Reshaping a nanobody against SarZ

A tryptophan set in a loop, close to an acidic stretch of helix, was the landmark of this binding site on SarZ, a bacterial helix-turn-helix transcriptional regulator. All structures and binding effects described here were predicted by a model, and experiments might show something different.

Target sequence: MESLQLKNQLCFPIYALSRLITTLYRPHLEKLGLTYPQYLVLLVLWENEEICVRDIGELLWLDSGTLTPLLKRMEENGFIKRFRSTQDERHMLIRLSEQGNKMKEKARIIPQTLKTELEIEEEELYAHQKEFCKLLSIVSAKSKNRSKKKRESK

Starting nanobody: QVQLVESGGGLVQAGDSLRVSCAGSGFTFRVRDMGWFRQAPGKEREFVASISNRGSTDYADSVRGRFTISRDNAESMMYLQMNSLKPEDTAVYYCAAGNPNFLGSGGSGFARYWGQGTQVTVSS

Structure prediction before any mutation:
């Protein structure tokens, strides 16, 4: 049955690539005491010094069950501070600590180092990014439509 | 909680200009890609324009050169300046917000939040 052969699974390369890319980051992130998801959170905060937990989750495609323990660990490690919004106490806000902010400079070589290790031209890398974002948009739209239909049918 | 509120719609004549606005609240406006979509009666919602969190813009071919999208992150506002309006531009115009990096393919990007819409009517 050709449809059940691994080589014919259109989505398997995406799964494998996700795992292997994380492996490429690991040696560089371990020197900084970071996991890959923690690094992604810091990327968001380095651009947006303060941001609510909901937005972090949405930007990184992470649900609250994954994000909450991740953020607790980051606070315990001294990279961030968590606090309730004074305008709406249902909203948790995340801010960089001094240590988290200083980590930006230590991490700034990582993207270039990995680009060099992959030996991919920048133009080609942008083309791949564009296609991956397009696929992500398509898949995400289908997932949201399913959730919306379930709520409306109740 | 999250709200996108459009304003500035109205009735104008062909050739006129109109500016519609979108106010965002309940989320971090500056980190989102923003866009305008429109829906004419009996038709499907269609892409009009988008602006990334970094300011990069894209437009549907039918409006390119006539419409200008912009944003003000400090005020959490997005705008659509519509010049040289045609009767074909008559529609409900919707504000949308989504994740970054969805500007490729003419804004086929995913919209996570939608406004209620503002009516724009262009009479001949």
């Amino acid at each position: 049955m050709e449809s059940l052969q691994l080589k014919n699974q259109l989505c398997f390369p995406i799964y494998a690539l996700s795992r292997l890319i994380t492996t490429l980051y690991r040696p560089h992130l371990e020197k900084l005491g970071l996991t890959y998801p923690q690094y992604l959170v810091l990327l968001v905060l380095w651009e947006n010094e303060e941001i609510c937990v909901r937005d972090i989750g949405e930007l990184l495609w992470l649900d609250s069950g994954t994000l909450t323990p991740l953020l607790k660990r980051m606070e315990e490690n001294g990279f961030i501070k968590r606090f309730r919004s004074t305008q709406d106490e249902r909203h948790m806000l995340i801010r960089l600590s001094e240590q988290g902010n200083k980590m930006k400079e230590k991490a700034r070589i990582i993207p270039q180092t990995l680009k060099t290790e992959l030996e991919i031209e920048e133009e080609e890398l942008y083309a791949h990014q564009k296609e991956f974002c397009k696929l992500l948009s398509i898949v995400s739209a289908k997932s949201k439509n399913r959730s919306k239909k379930k709520r409306e049918s109740k | 909680q999250v709200q996108l509120v459009e304003s500035g719609g109205g009735l104008v004549q062909a050739g006129d200009s109109l500016r519609v606005s979108c106010a965002g609240s309940g989320f971090t406006f500056r980190v989102r890609d923003m866009g305008w979509f429109r829906q004419a009666p009996g038709k499907e919602r269609e892409f009009v324009a988008s602006i990334s969190n970094r300011g990069s813009t894209d437009y549907a071919d039918s409006v390119r050169g006539r419409f200008t999208i912009s944003r003000d992150n400090a005020e959490s506002m997005m705008y659509l300046q519509m010049n040289s309006l045609k009767p074909e531009d008559t529609a409900v115009y919707y504000c949308a917000a989504g994740n970054p990096n969805f500007l490729g393919s003419g804004g086929s990007g995913f919209a996570r939040y939608w406004g209620q819409g503002t009516q724009v009517t262009v009479s001949s």

At the start, the binder's CDR1 loop met target Asp55 and Glu58, while CDR3 reached across target Leu59 and Trp61 to the helix carrying Ser137 and Lys144. Each mutant was made from the working design, the best so far, and compared with it. Numbering is sequential along each chain.

The first mutant, with leucine in place of Arg30, serine in place of Asn99 and lysine in place of Gly109, ranked worse. Arg30 and Asn99 had hydrogen-bonded to the target backbone at Glu50 and Glu58, respectively. Leucine cannot offer such a bond and serine may have been too short, though the model could not place the mutant reliably.

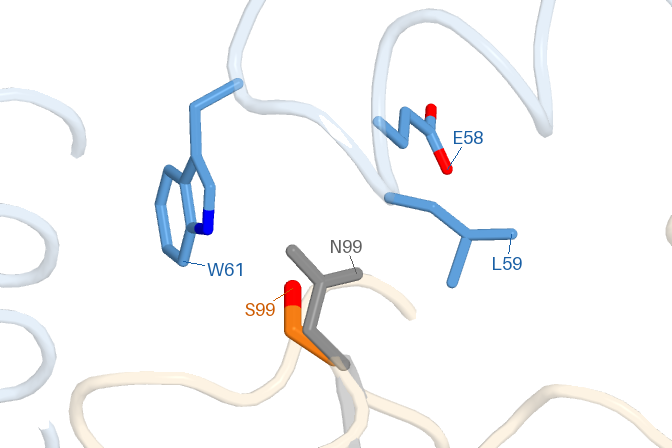
Serine (orange) in place of Asn99 (gray), overlaid on the earlier pose, with target Glu58, Leu59 and Trp61 in blue. Here and below, any dashes link polar atoms that lie close in one sampled model; a bond that most other predictions lack is treated as absent in the text.

With glutamate in place of Gly26, threonine in place of Arg32 and tyrosine in place of Phe102, predicted affinity was lower. Arg32 had formed salt bridges with target Asp55 and Glu58, and Phe102 had rested against Trp61 and Ser137. The new contacts were uncertain, but losing the positive charge was a plausible cost.

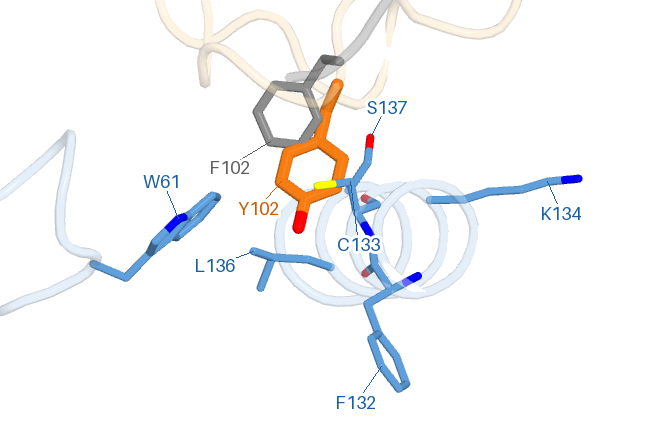
Tyrosine in place of Phe102, overlaid near target Trp61, Leu136 and Ser137.

Leucine in place of Asn101, tyrosine in place of Arg112 and serine in place of Tyr113 came out behind in the prediction. No dependable pose emerged. Tyr113, at the end of CDR3, had both packed against target Glu58 and hydrogen-bonded to it, a reach that serine probably lacked.

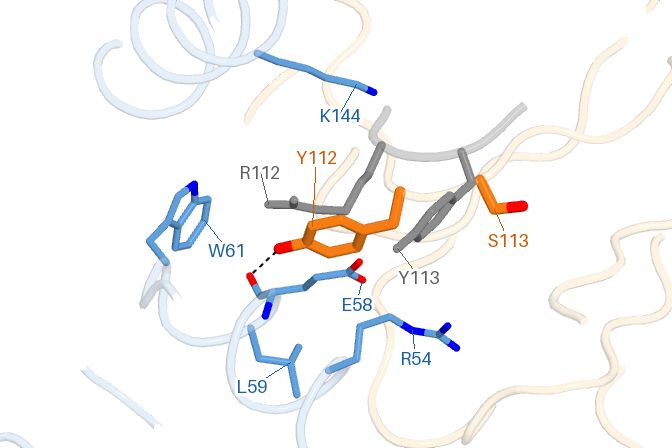
Tyrosine in place of Arg112 and serine in place of Tyr113, near target Glu58 and Lys144.

A CDR1 mutant carried lysine in place of Phe27, tyrosine in place of Thr28 and methionine in place of Arg32, and was less likely to bind, by the model. Its geometry was unresolved, but it gave up two partners of target Asp55: the small hydroxyl side chain of Thr28 and the charge of Arg32.

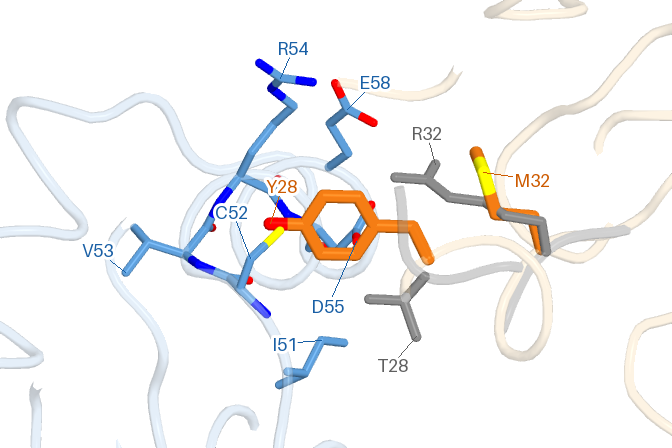
Tyrosine in place of Thr28 and methionine in place of Arg32, overlaid near target Ile51, Asp55 and Glu58.

Threonine in place of Arg30, glutamine in place of Phe110 and asparagine in place of Tyr113 lowered predicted affinity. Phe110 had lain along the target helix at Ser137, Ala141 and Lys144. Trading two rings and an arginine for smaller polar groups may have thinned the interface, although no trustworthy structure showed this.

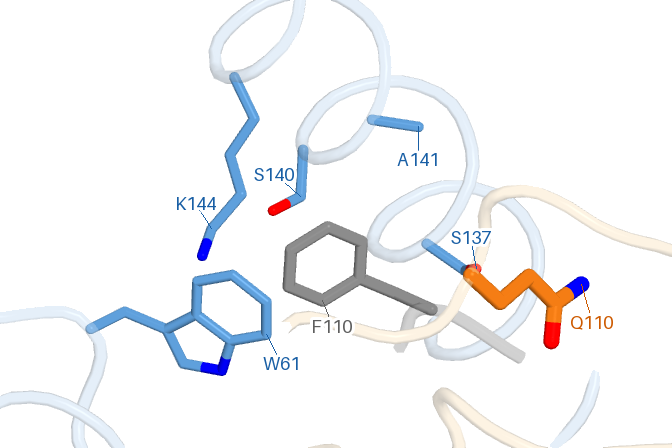
Glutamine in place of Phe110, overlaid near target Ser137, Ala141 and Lys144.

Threonine in place of Ser105, alone, ranked worse. This CDR3 serine had no consistent target contact and the mutant's position was uncertain, so the contacts did not explain the result.

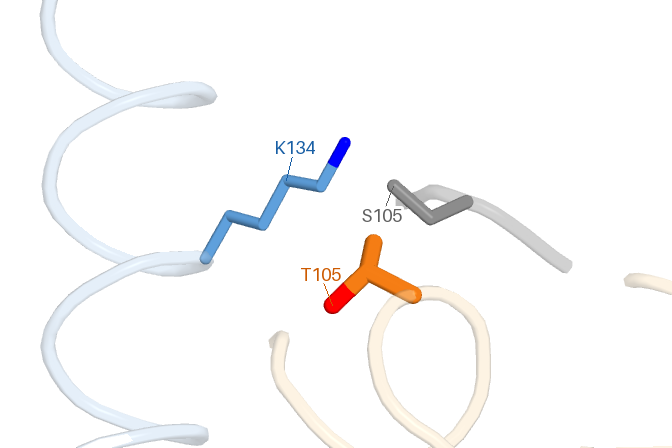
Threonine in place of Ser105, overlaid near target Lys134.

Serine in place of Thr28, glutamate in place of Ser108 and phenylalanine in place of Arg112 came out ahead in the prediction, and all three entered the working design. Ser28 kept the hydrogen bonds to target Asp55, while Glu108 only grazed Ser137. Arg112 had sat near the like charge of target Lys144; the neutral ring packed against Glu58 and Trp61, possibly relieving repulsion. Binder Gly109 also gained backbone hydrogen bonds to Ser140 and Lys144, though Phe102 lost its packing. No single substitution could be credited.

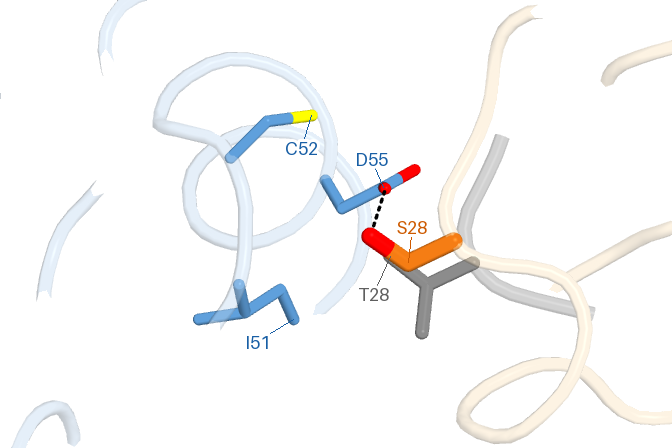
Serine in place of Thr28, near target Ile51 and Asp55.

Leucine in place of Phe27, histidine in place of Arg32 and aspartate in place of Gly107 made predicted affinity far lower. Of the three original residues, only Arg32 had engaged the target substantially. Histidine, shorter and mostly uncharged, probably could not replace its salt bridges, but the new arrangement remained unclear.

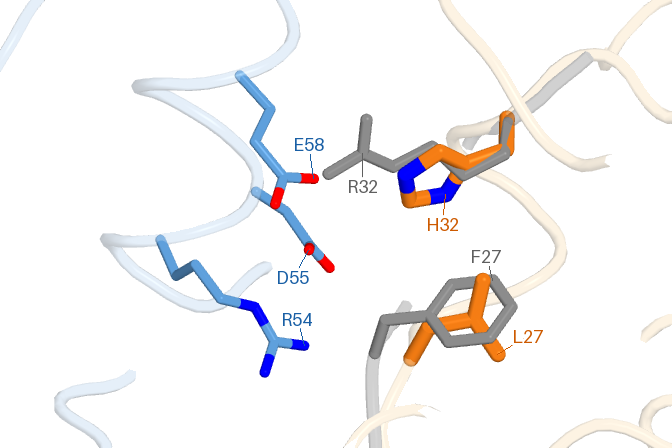
Histidine in place of Arg32 and leucine in place of Phe27, near target Asp55 and Glu58.

The next mutant had tyrosine in place of Arg32, leucine in place of Gly107 and arginine in place of Tyr113. It ranked better and became the working design. Tyr32 hydrogen-bonded to target Asp55 and laid its ring against Asp55, Glu58 and Leu59, suggesting that a hydroxyl plus broad packing could stand in for charge. Binder Phe102 regained Trp61 and added Leu136. Leu107 made no lasting contact and Arg113 approached the like charge of target Arg54, leaving Tyr32 a plausible but unproven contributor.

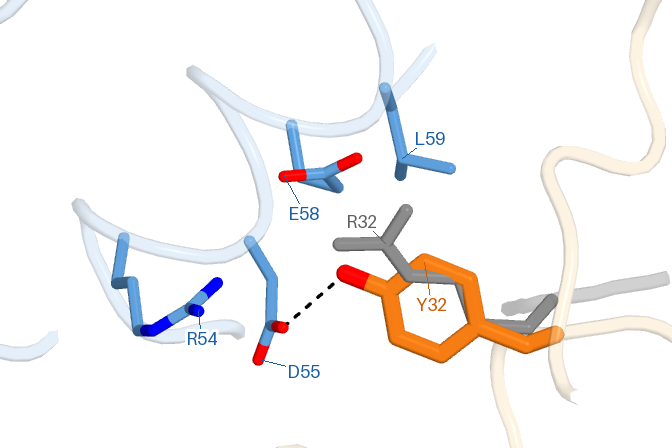
Tyrosine in place of Arg32, near target Asp55, Glu58 and Leu59.

Lysine in place of the binder's own Arg54, glutamine in place of Pro100 and tyrosine in place of Phe112 fell far behind in the prediction. That CDR2 arginine had formed a salt bridge with target Glu47, while Pro100 had leaned on Leu59 and Phe112 on Glu58. Without a reliable pose, loosening of CDR3 by the loss of its rigid proline was only one possible cause.

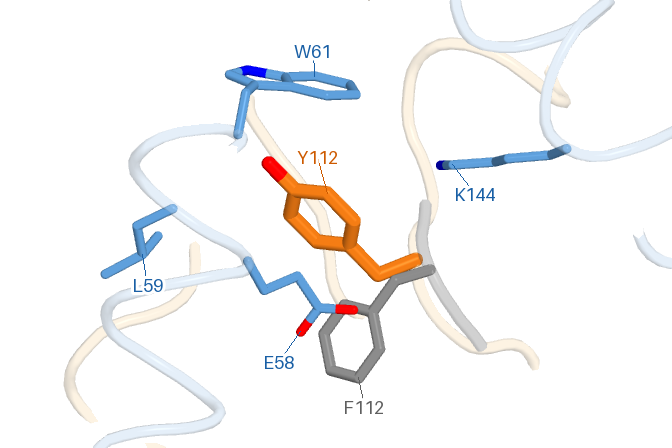
Tyrosine in place of Phe112, near target Glu58, Trp61 and Lys144.

Aspartate in place of Gly26, glutamine in place of Asn101 and leucine in place of Phe110 made binding less likely, by the model. Leu110 preserved the ring's contacts with target Trp61, Leu136 and Ser137, and Gln101 found no steady partner. Asp26 made a backbone hydrogen bond to target Arg54 but brought its charge near target Asp88. That repulsion, and the loss of binder Phe102's packing, may have outweighed gains elsewhere.

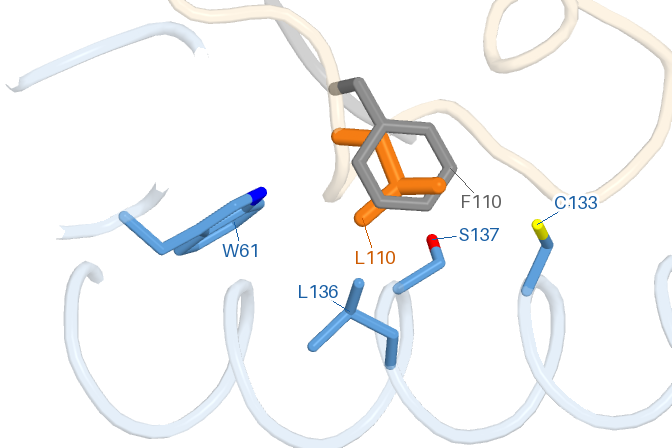
Leucine in place of Phe110, near target Trp61, Leu136 and Ser137.

With proline in place of Phe102 as its only substitution, the next mutant ranked far worse. The CDR3 ring had covered a hydrophobic target patch formed by Trp61, Cys133 and Leu136. Proline both removes that surface and constrains the backbone, and with no settled pose, either effect could have been responsible.

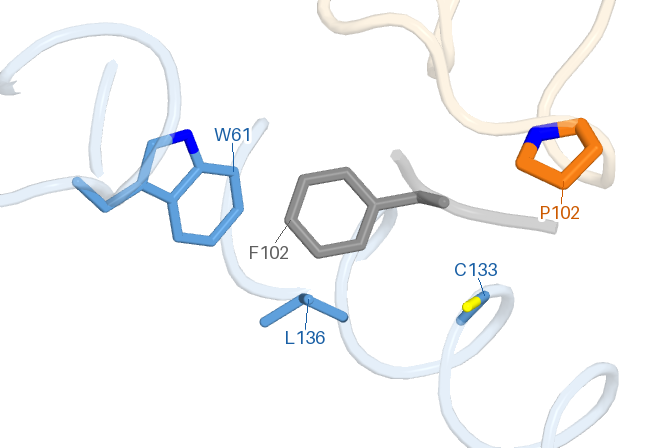
Proline in place of Phe102, overlaid near target Trp61, Cys133 and Leu136.

Isoleucine in place of Leu103 gave higher predicted affinity and was carried forward. Leucine had packed only against target Gln129, whereas isoleucine also reached Tyr126 and Lys130 on the same helix, and binder Phe110 picked up Cys133. Since the two side chains match in size, branching closer to the backbone probably fitted this surface better.

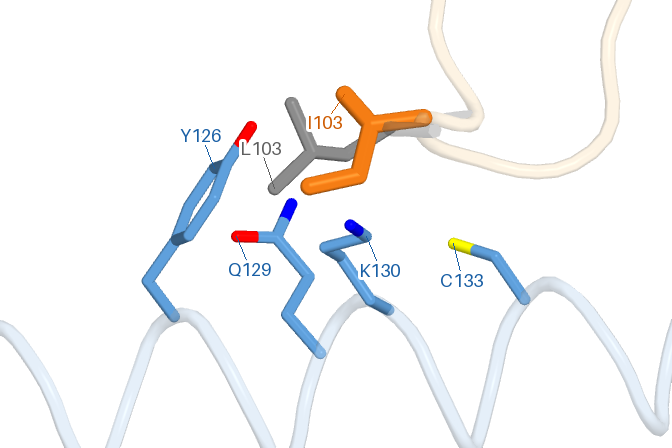
Isoleucine in place of Leu103, near target Tyr126, Gln129 and Lys130.

Asparagine in place of Phe27, with histidine in place of both Val31 and Phe112, came out far behind in the prediction. The two CDR1 residues had only brushed the target, while Phe112 had rested on target Glu58. The mutant could not be placed with confidence, and these modest contacts did not explain so large a drop.

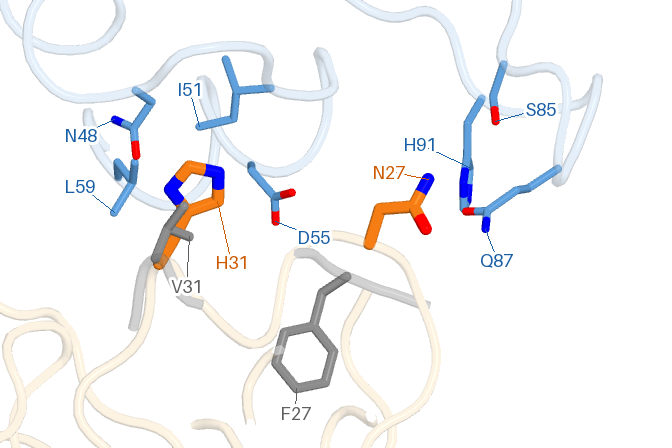
Histidine in place of Val31 and asparagine in place of Phe27, overlaid near target Asn48, Ile51 and Asp55.

A mutant with arginine in place of Ser28, leucine in place of Tyr32 and histidine in place of Phe110 was far less likely to bind, by the model. It removed both hydroxyls that had bonded to target Asp55 and made the ring facing Trp61 and Leu136 more polar. Both regions may have suffered, though its contacts were unresolved.

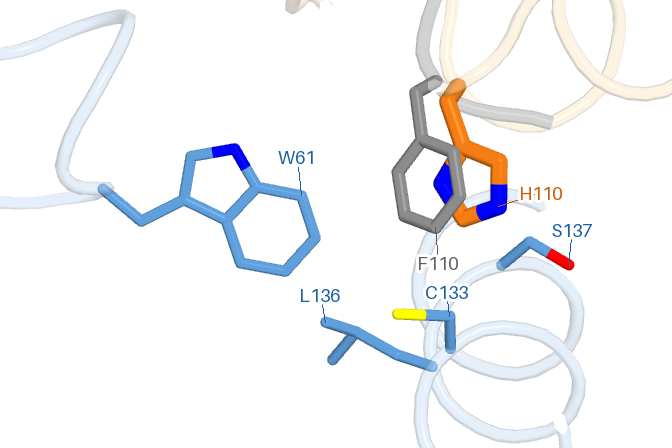
Histidine in place of Phe110, overlaid near target Trp61, Cys133 and Leu136.

Tryptophan in place of Ser105, glutamate in place of Phe110 and tyrosine in place of Ala111 ranked far worse. Trp105 packed against target Lys130 and Lys134, and Tyr111 kept the backbone hydrogen bond to Lys144. Glu110, however, merely skimmed target Ser137, where phenylalanine had also covered Trp61, Cys133 and Leu136. A carboxylate is costly to bury, so abandoning this patch probably outweighed the new contacts.

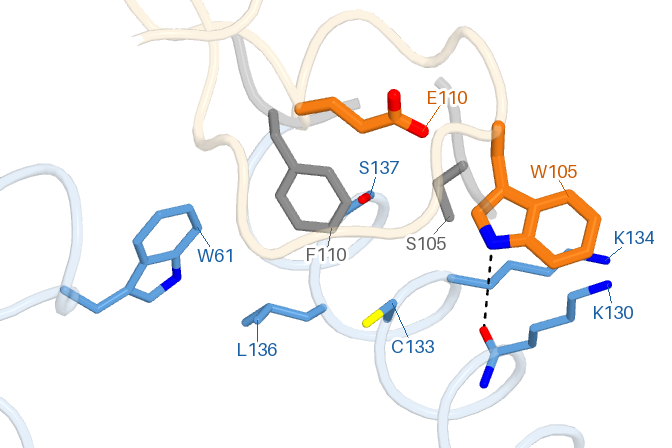
Tryptophan in place of Ser105 and glutamate in place of Phe110, near target Trp61, Lys130, Lys134 and Ser137.

With aspartate in place of Phe27 and tyrosine in place of both Arg30 and binder Arg54, predicted affinity was far lower. Arg30 had hydrogen-bonded to target Asn48 and the backbone of Glu50, and the other arginine had paired with Glu47. No clear pose resulted, but a more negative binder presumably suited this acidic edge poorly.

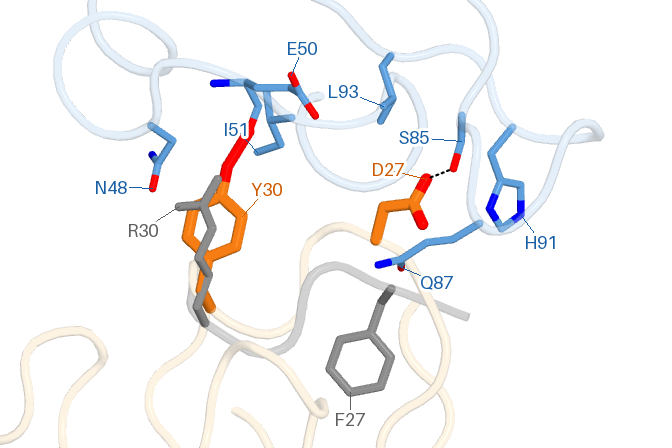
Tyrosine in place of Arg30 and aspartate in place of Phe27, overlaid near target Asn48, Glu50 and Ile51.

Phenylalanine in place of both Pro100 and Ile103, with histidine in place of Phe110, landed far behind in the prediction. The original residues had packed against target Leu59, the helix around Gln129 and the Trp61 patch, respectively. Added bulk and polarity may have spoiled that fit, though the model offered no firm structure.

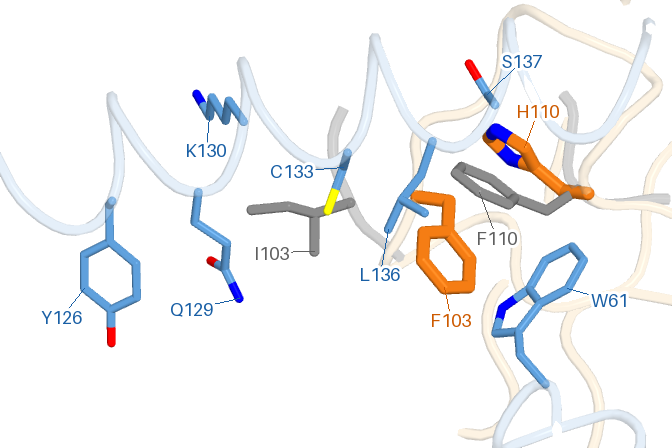
Histidine in place of Phe110 and phenylalanine in place of Ile103, near target Trp61, Tyr126 and Leu136.

The best design overall was the mutant that introduced Ile103, which also carried Ser28, Tyr32, Leu107, Glu108, Phe112 and Arg113. It ranked far better than the starting nanobody, and its interface was predicted with moderate confidence.

Final sequence: QVQLVESGGGLVQAGDSLRVSCAGSGFSFRVYDMGWFRQAPGKEREFVASISNRGSTDYADSVRGRFTISRDNAESMMYLQMNSLKPEDTAVYYCAAGNPNFIGSGLEGFAFRWGQGTQVTVSS

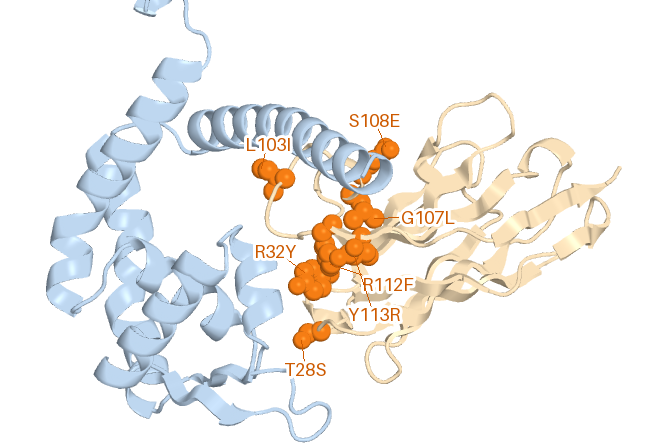
The final complex, with the target pale blue, the binder pale orange and side chains that differ from the start as orange spheres.

The predictions favored hydrophobic cover for target Trp61, Cys133 and Leu136, supplied by binder Phe102 and Phe110, with a branched Ile103 against the adjoining helix surface. At target Asp55 they favored hydrogen-bond donors, a small one at binder position 28 and an aromatic one at 32. Binder Asn99, Pro100 and Phe112 held target Glu58 and Leu59, while binder Arg30 and Arg54 served the edge around Glu47 and Glu50.

The model disfavored proline at binder position 102 and even threonine at 105, along with mutants that put polar or charged groups at 110, removed the donors to target Asp55, or replaced either of those arginines. Only positions 102, 103 and 105 were tested alone, so the other preferences remained inferences from substitutions made together.